# Mutating a minibinder against a bacterial integrase

Here is the target, the catalytic region of a bacterial integrase: MARCTVERLMRSQGWQGVRRGKRQKTTIADQQQPCPQDLVQRDFRAERPNQLWVADFTYVSTWEGWTYVAFIIDVFSRRIVGWQTSTTMHTDFVLDALEQAIHSRRPGQGLTHHSDRGSQYLSIRYSERLEEAGIAASVGSKGDSYDNALAETVNGLYKAEVIHHRGPWKNRTSVEWATLEWVHWYNTDRLYGPLGYISPAEAEENYYAQLKLSTSKAA

And here is the starting binder, 69 residues long: MKKEVKVAIEFYKSAKKIEKLIWKLGLDGEKLLDATQEALQIFYFKLSPKDAKEFDELKDEADKEFKKQ

Predicted structure:
């Protein structure tokens, strides 16, 4: 039987929509001032790279147990700036993703890191690390799904484009290799409609090129 | 062991048995597997940090048993 026939039947029964509810907090009215409807008409607003990061993690089924994958995403470019896999939901793997992001981005002042109220992100270890790096912590209010919508979108793309496309998976290591390949492709080659059909890396390249030009003219 | 941790780990073990069966039979269970993961998250996020750590340790032990199967 063809795989696409089974997938079509599952989609027609609404099975694919369940994932949008993953870890979704019960939404009460969003108390945060709404972002403009579109920041090029997007859900989140950031005017520059390393102004706002969002963090989340997701689950992957493997033969040897569930694997967890954490992502940290730059809201301006939609670029994944840190990621890590783990066989446990300990704070260690979300901290590792954070360290990867801090090391690769070396952010200056004015960075806010946003997460949901997951216990990993509320841990003393995680909040102390943000403070040490000079990063302002932001945690979603109860039921505020708006703040984490970008992370949920990235989790959904990851699941659809890698995990469900190539499953079943043997273990964490096989997921890690595929995630490494996908993150590179996602950042550098994947054309992202909300960015104007350019990649996250290209969006950042354009920002810094324009910034450098503006700075040179002002000199 | 707190009752919330016990429920979460028993749910995980049962979900893993179902996952392996789906895969061994060659069935397409993509949305079902995602739904079971989301269900476990509901229990996990209600756990205190201490209880969540205990669950993670129990899951690691359960995963070692699954590798033997």
């Amino acid at each position: 039987m063809a795989r696409c026939t089974v997938e079509r039947l599952m989609r027609s029964q609404g099975w694919q929509g369940v994932r949008r509810g993953k870890r979704q907090k019960t939404t009460i009215a969003d108390q945060q001032q709404p972002c403009p409807q579109d920041l090029v008409q997007r859900d989140f607003r950031a005017e520059r790279p390393n102004q706002l990061w969002v963090a989340d993690f997701t689950y992957v089924s493997t033969w040897e147990g569930w694997t967890y994958v954490a992502f940290i995403i730059d809201v301006f470019s939609r670029r994944i700036v840190g990621w890590q896999t783990s066989t446990t939901m300990h704070t260690d793997f979300v901290l590792d993703a954070l360290e990867q992001a801090i090391h690769s981005r070396r952010p200056g002042q004015g960075l806010t890191h946003h997460s949901d109220r997951g216990s990993q992100y509320l841990s003393i270890r995680y909040s102390e690390r943000l403070e040490e790096a000079g990063i302002a912590a932001s945690v979603g209010s109860k039921g505020d799904s708006y703040d984490n919508a970008l992370a949920e979108t990235v989790n959904g793309l990851y699941k659809a484009e890698v995990i469900h496309h190539r499953g079943p998976w043997k273990n964490r290591t096989s997921v890690e290799w595929a995630t490494l390949e996908w993150v590179h492709w996602y950042n550098t080659d994947r054309l992202y409609g909300p960015l104007g059909y350019i990649s996250p890396a290209e969006a950042e390249e354009n920002y810094y090129a324009q910034l450098k030009l503006s700075t040179s003219k002002a000199a | 062991m707190k009752k919330e941790v016990k429920v979460a780990i028993e749910f995980y073990k049962s979900a893993k048995k179902i996952e392996k069966l789906i895969w061994k039979l060659g069935l397409d269970g993509e949305k079902l597997l995602d739904a079971t993961q989301e269900a476990l998250q509901i229990f996990y996020f209600k756990l205190s940090p201490k209880d969540a750590k205990e669950f993670d340790e129990l899951k690691d032990e359960a995963d070692k048993e699954f590798k033997k199967q």

Let's begin with the site. It centered on two target strands, one carrying Y59 and S61, the other W66 and Y68, joined by a loop at W63 and E64. Around them lay the target's T87 to H90 loop and its helical residues K159 and H164. The binder met this mix of aromatic and polar groups with three helices.

The structures and outcomes here were all computed rather than measured, so take them as presumably reasonable guesses. Each mutant was compared with the best design so far, which I'll call the parent.

## E19K and D56M

In the binder's first helix, E19 hydrogen-bonded to target S61 and W66, while D56, in its third, rested against target T88 and H90. Introduced into the parent, E19K and D56M produced a predicted loss in binding. The mutant could not be placed reliably on the target. Lysine cannot accept hydrogen bonds as glutamate does, but either mutation could have been responsible.

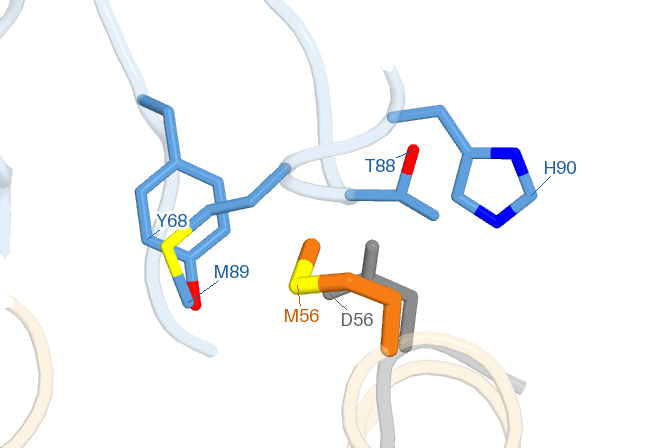
Binder D56M beside target Y68, T88, M89 and H90, with the old side chain gray, the new one orange and the target's residues blue. The close-ups each come from a single predicted structure, whose polar contacts are dashed; the text follows the consensus of the predictions, so the two can differ.

## Y12F

Binder Y12, in the first helix, lay against target W66 and hydrogen-bonded to its backbone. The Y12F variant was predicted to bind less strongly. Its position on the target was uncertain, but phenylalanine lacks only tyrosine's hydroxyl, so that backbone bond likely mattered.

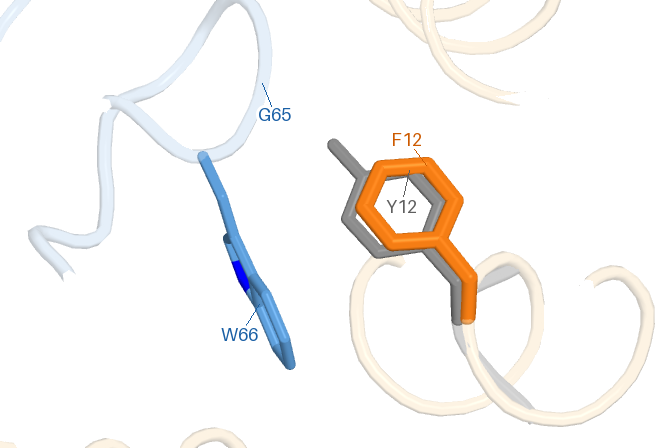
Binder Y12F with target G65 and W66.

## D28N

D28 sat in a binder loop and made no lasting contact with the target. Following D28N, predicted binding was reduced. No dependable arrangement of the complex emerged. The mutation removed a negative charge while keeping nearly the same shape, but the contacts did not explain the loss.

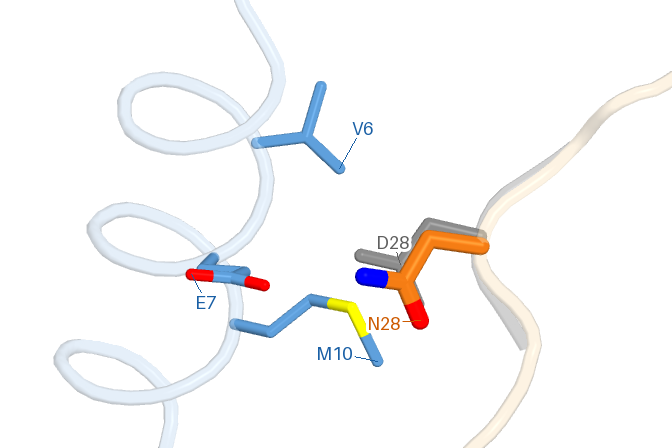
Binder D28N with target V6, E7 and M10.

## A15Y and W23I

Back in the binder's first helix, A15 touched target W66, and W23 spread across target S61, T62, W63 and P168. What was modeled here was A15Y with W23I, and it appeared to impair binding. With no trustworthy placement, I can only offer possibilities: tyrosine may have crowded a space suited to alanine, or isoleucine may have covered too little of tryptophan's broad footprint.

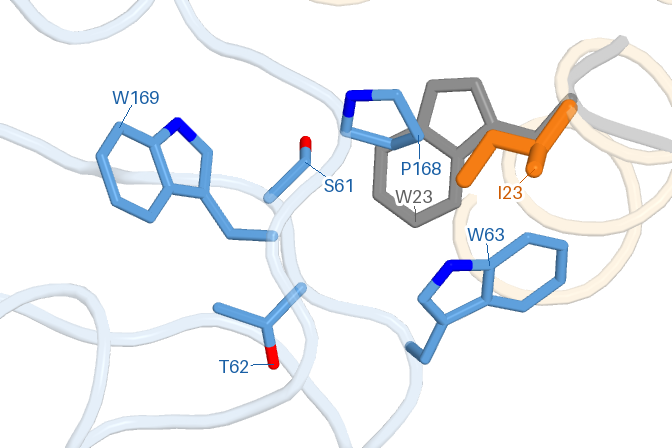
Binder W23I with target S61, T62, W63, P168 and W169.

## K16Y and D56F

Binder K16, in the first helix, hydrogen-bonded to the backbone of target T62 and touched G65 nearby. Binder D56, you'll recall, met target T88 and H90. With K16Y and D56F in place, the target was predicted to be engaged worse than by the parent. The complex was poorly defined. Bulky rings may have been poor substitutes for charged groups at either position.

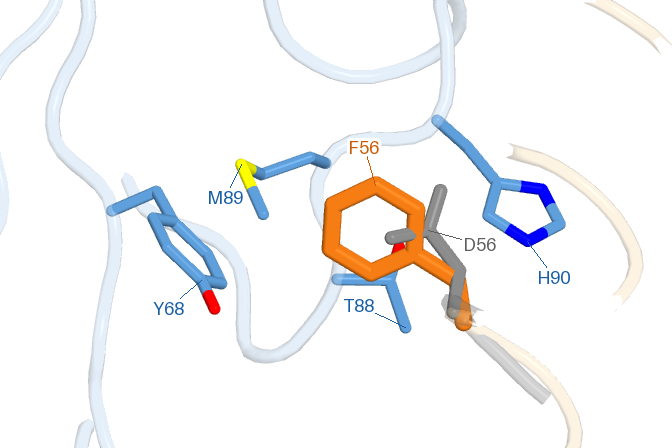
Binder D56F with target Y68, T88, M89 and H90.

## K31Y and Q41R

In the binder's second helix, K31 had no steady partner, and Q41 leaned on target Y59. Introduced together, K31Y and Q41R produced essentially no net change in predicted binding. The new tyrosine hydrogen-bonded to the backbone of target E7 and touched target R11. The arginine stayed on target Y59 and added a salt bridge to target D116. Perhaps these contacts only repaid the cost of shedding water and fixing side chains in place. The parent was kept.

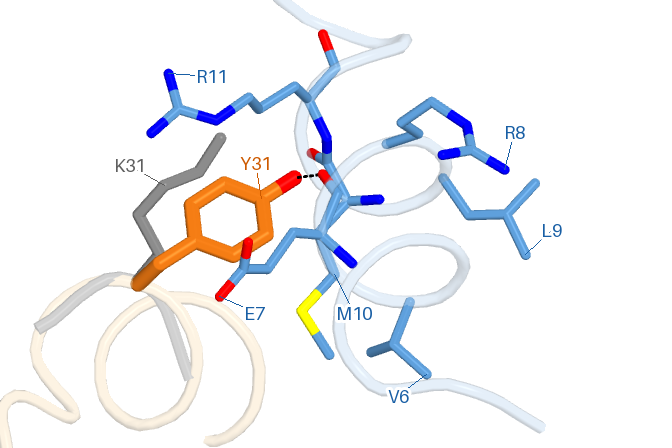
Binder K31Y with target V6 through R11.

## Q37A

Binder Q37, also in the second helix, packed against target Y59 and W66 and hydrogen-bonded to target S61. The Q37A variant was expected to bind more weakly. It had no convincing placement, and alanine was presumably too short to reach those aromatic residues, with no side-chain group to supply the hydrogen bond.

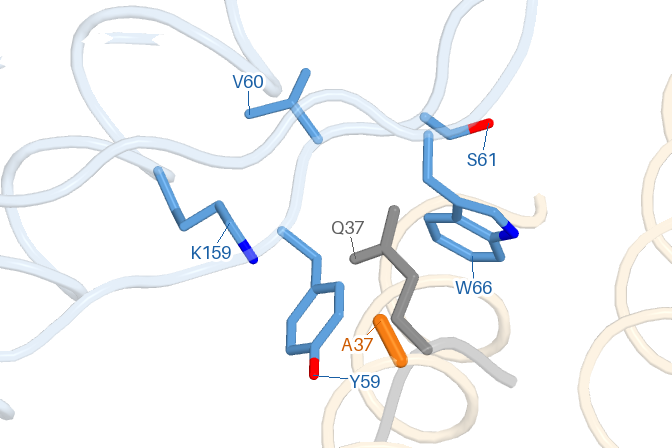
Binder Q37A with target Y59, V60, S61, W66 and K159.

## L40F

One helical turn along, binder L40 touched only target W66. Following L40F, predicted binding was enhanced. The binder shifted, and the phenylalanine reached target Y59 and M89 as well as W66. A broad, flat ring likely filled this hydrophobic patch more fully than leucine had. This mutant became the parent.

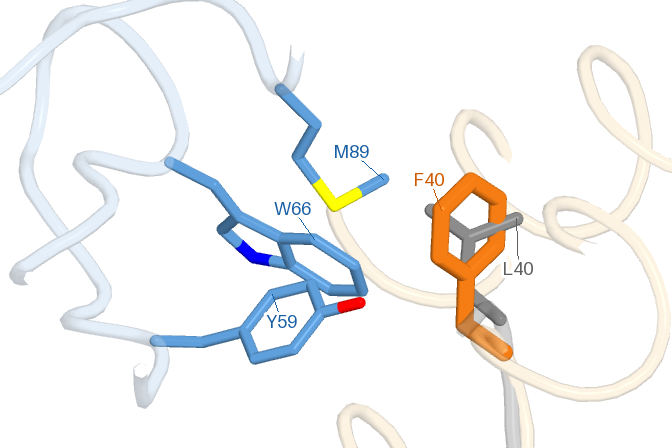
Binder L40F with target Y59, W66 and M89.

## E19Q and K31D

In the new parent, binder E19 hydrogen-bonded to target S61 and W66 and also pressed against that tryptophan, while binder K31 remained free. The modeled pair, E19Q and K31D, appeared to impair binding severely. No reliable complex was found. Neutral glutamine may have been a weaker hydrogen-bond acceptor than glutamate, although the charge reversal at position 31 could also have contributed.

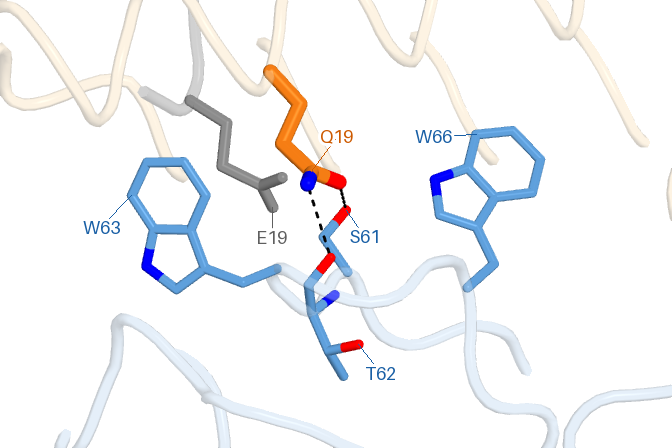
Binder E19Q with target S61, T62, W63 and W66.

## D28L and D63N

The binder's loop residue D28 still had no regular target contact, and D63, in its third helix, touched target E64. With D28L and D63N in place, the target was predicted to be engaged far worse than by the parent. The binder's placement was again uncertain. Since D28N alone had also hurt, the aspartate may have supported the loop or the binder's charge balance, but I can't separate its effect from that of D63N.

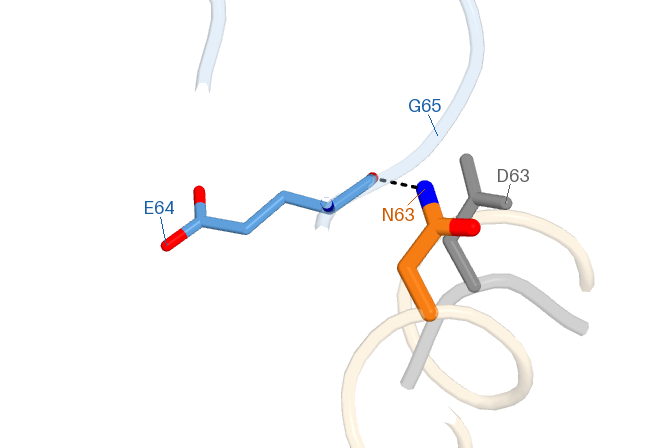
Binder D63N with target E64 and G65.

## F40M and F43L

Binder F40 lay against target Y59, W66 and M89, while F43, in the same helix, made no persistent contact. Introduced into the parent, F40M and F43L produced a loss in computed binding. The binder moved, methionine reached only target W66, and the new leucine found no partner. Binder F45 gained a contact with target Q120, but binder D34 lost its hydrogen bond to target H164, and binder D56 lost its packing against target H90. Giving up the ring at position 40 was a plausible cause, though F43L may have shared the blame.

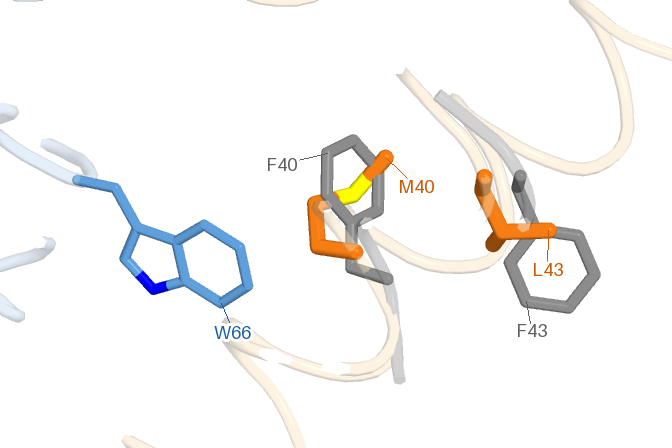
Binder F40M and F43L with target W66.

## F40V and Q41T

Binder F40 spanned that same patch, and its neighbor Q41 both touched and hydrogen-bonded to target Y59. The variant with F40V and Q41T was predicted to bind much less strongly. It could not be positioned with confidence. Valine and threonine are short and branch close to the backbone, so they may have both lost reach and weakened the helix.

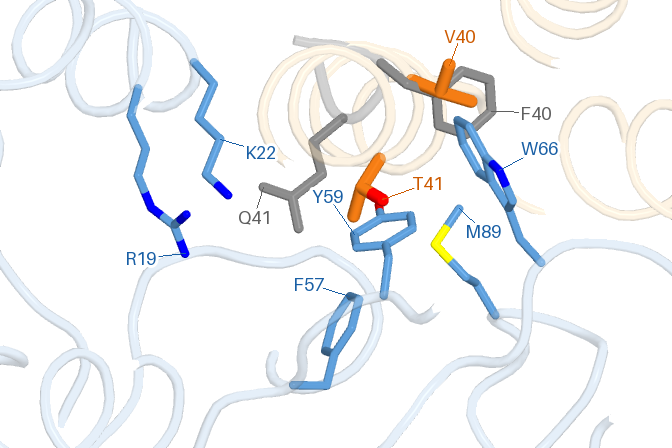
Binder F40V and Q41T with target R19, K22, F57, Y59, W66 and M89.

## K16R and T36M

Binder K16 hydrogen-bonded to the backbone of target T62, while T36, in the binder's second helix, had no stable contact. Following K16R and T36M, modeled binding was enhanced. The binder settled differently, with arginine bonding to the backbones of both target T62 and W63 and touching target G65. The methionine just grazed target W66. Arginine's several hydrogen-bond donors likely suited the backbone carbonyls around this turn, although neither mutation was tested alone. Both were carried forward.

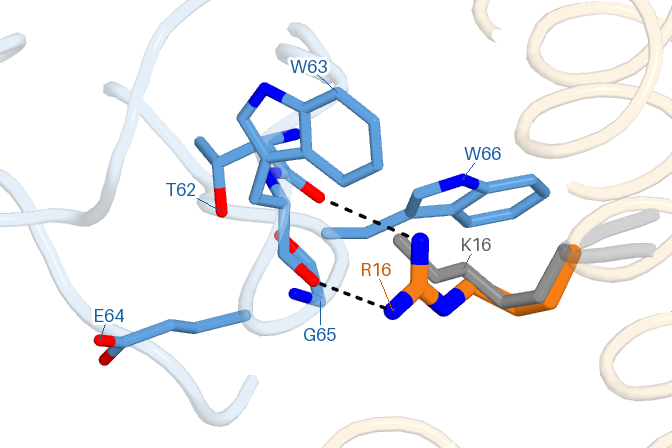
Binder K16R with target T62 through W66.

## L33F and Q41E

In the binder's second helix, L33 only brushed target S61, and Q41 rested on target Y59. Modeled together, L33F and Q41E appeared to enhance binding. Phenylalanine made fuller contact with target S61, and glutamate stayed against target Y59. Farther away, binder D56 gained packing against target M89 and a hydrogen bond to the backbone of target H90. The larger ring, the new charge or both may have improved the fit. This mutant became the parent.

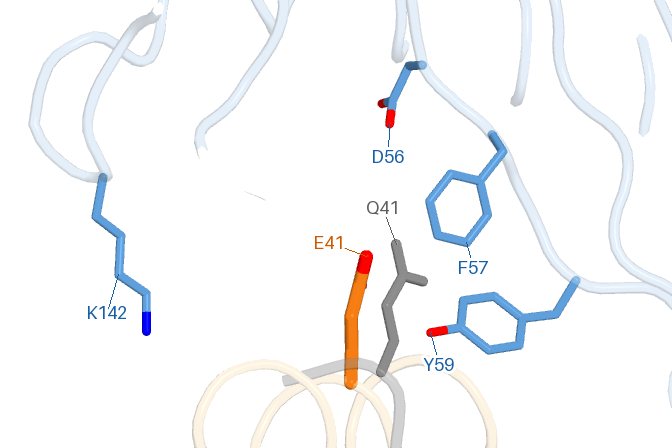
Binder Q41E with the target's D56, F57, Y59 and K142.

## E19D and F33G

Binder E19 still bonded to target S61 and W66 and leaned on the latter, while binder F33 covered target S61. With E19D and F33G in place, the target was expected to be engaged less well than by the parent. Aspartate kept both hydrogen bonds but lost the packing, glycine made no lasting contact, and binder R16 lost its bond to the backbone of target T62. The smaller residues probably left the interface looser, and glycine may also have destabilized its helix.

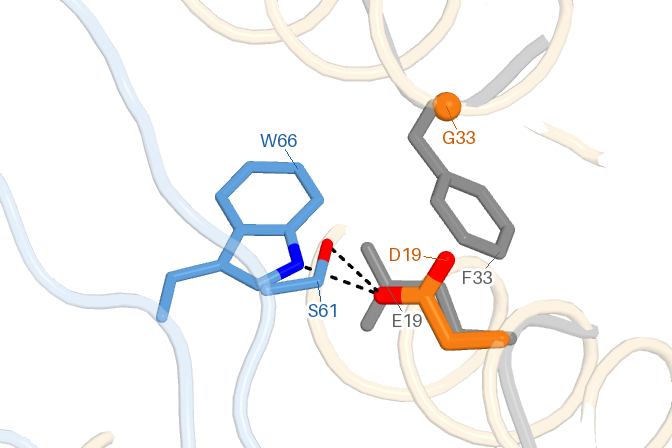
Binder E19D and F33G with target S61 and W66.

## K31G

Binder K31 still had no consistent partner on the target. Introduced into the parent, K31G produced about no net change in predicted binding. Glycine made no steady contact either, suggesting that this side chain contributed little. The parent was kept.

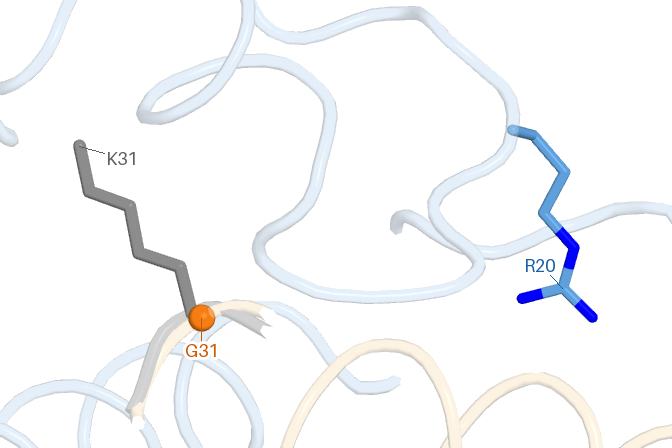
Binder K31G with target R20.

## K16R, L33F, T36M, L40F and Q41E together

The best design carried these five mutations. It had a confidently modeled interface and was predicted to bind far better than the starting binder.

Here is its sequence: MKKEVKVAIEFYKSARKIEKLIWKLGLDGEKLFDAMQEAFEIFYFKLSPKDAKEFDELKDEADKEFKKQ

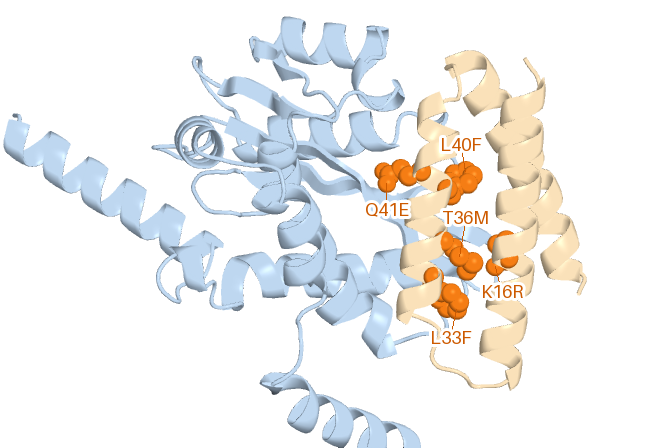
The whole final complex, with the target pale blue, the binder pale orange and side chains that differ from the start as orange spheres.

So what did this target want? The predictions favored covering its Y59 and W66 patch with phenylalanine at binder position 40, supported by the hydrogen-bonding side chains of binder Y12 and Q37. Single mutations backed each of those choices, as well as keeping binder D28 despite its lack of contacts.

Paired mutations gave less certain lessons. In the binder, they favored arginine at 16 for the target's backbone, glutamate at 19 for target S61 and W66, a small residue at 15, large aromatics at 23 and 33, and aspartate at 56 beside target H90. Methionine at 36 and glutamate at 41 fitted too, while position 31 tolerated glycine.

The predictions argued against shrinking the binder's side chains over the central site, removing its hydrogen-bonding groups, or replacing its acids at 19, 28 and 56. They favored close aromatic packing, with polar partners for the target's serine and backbone alongside.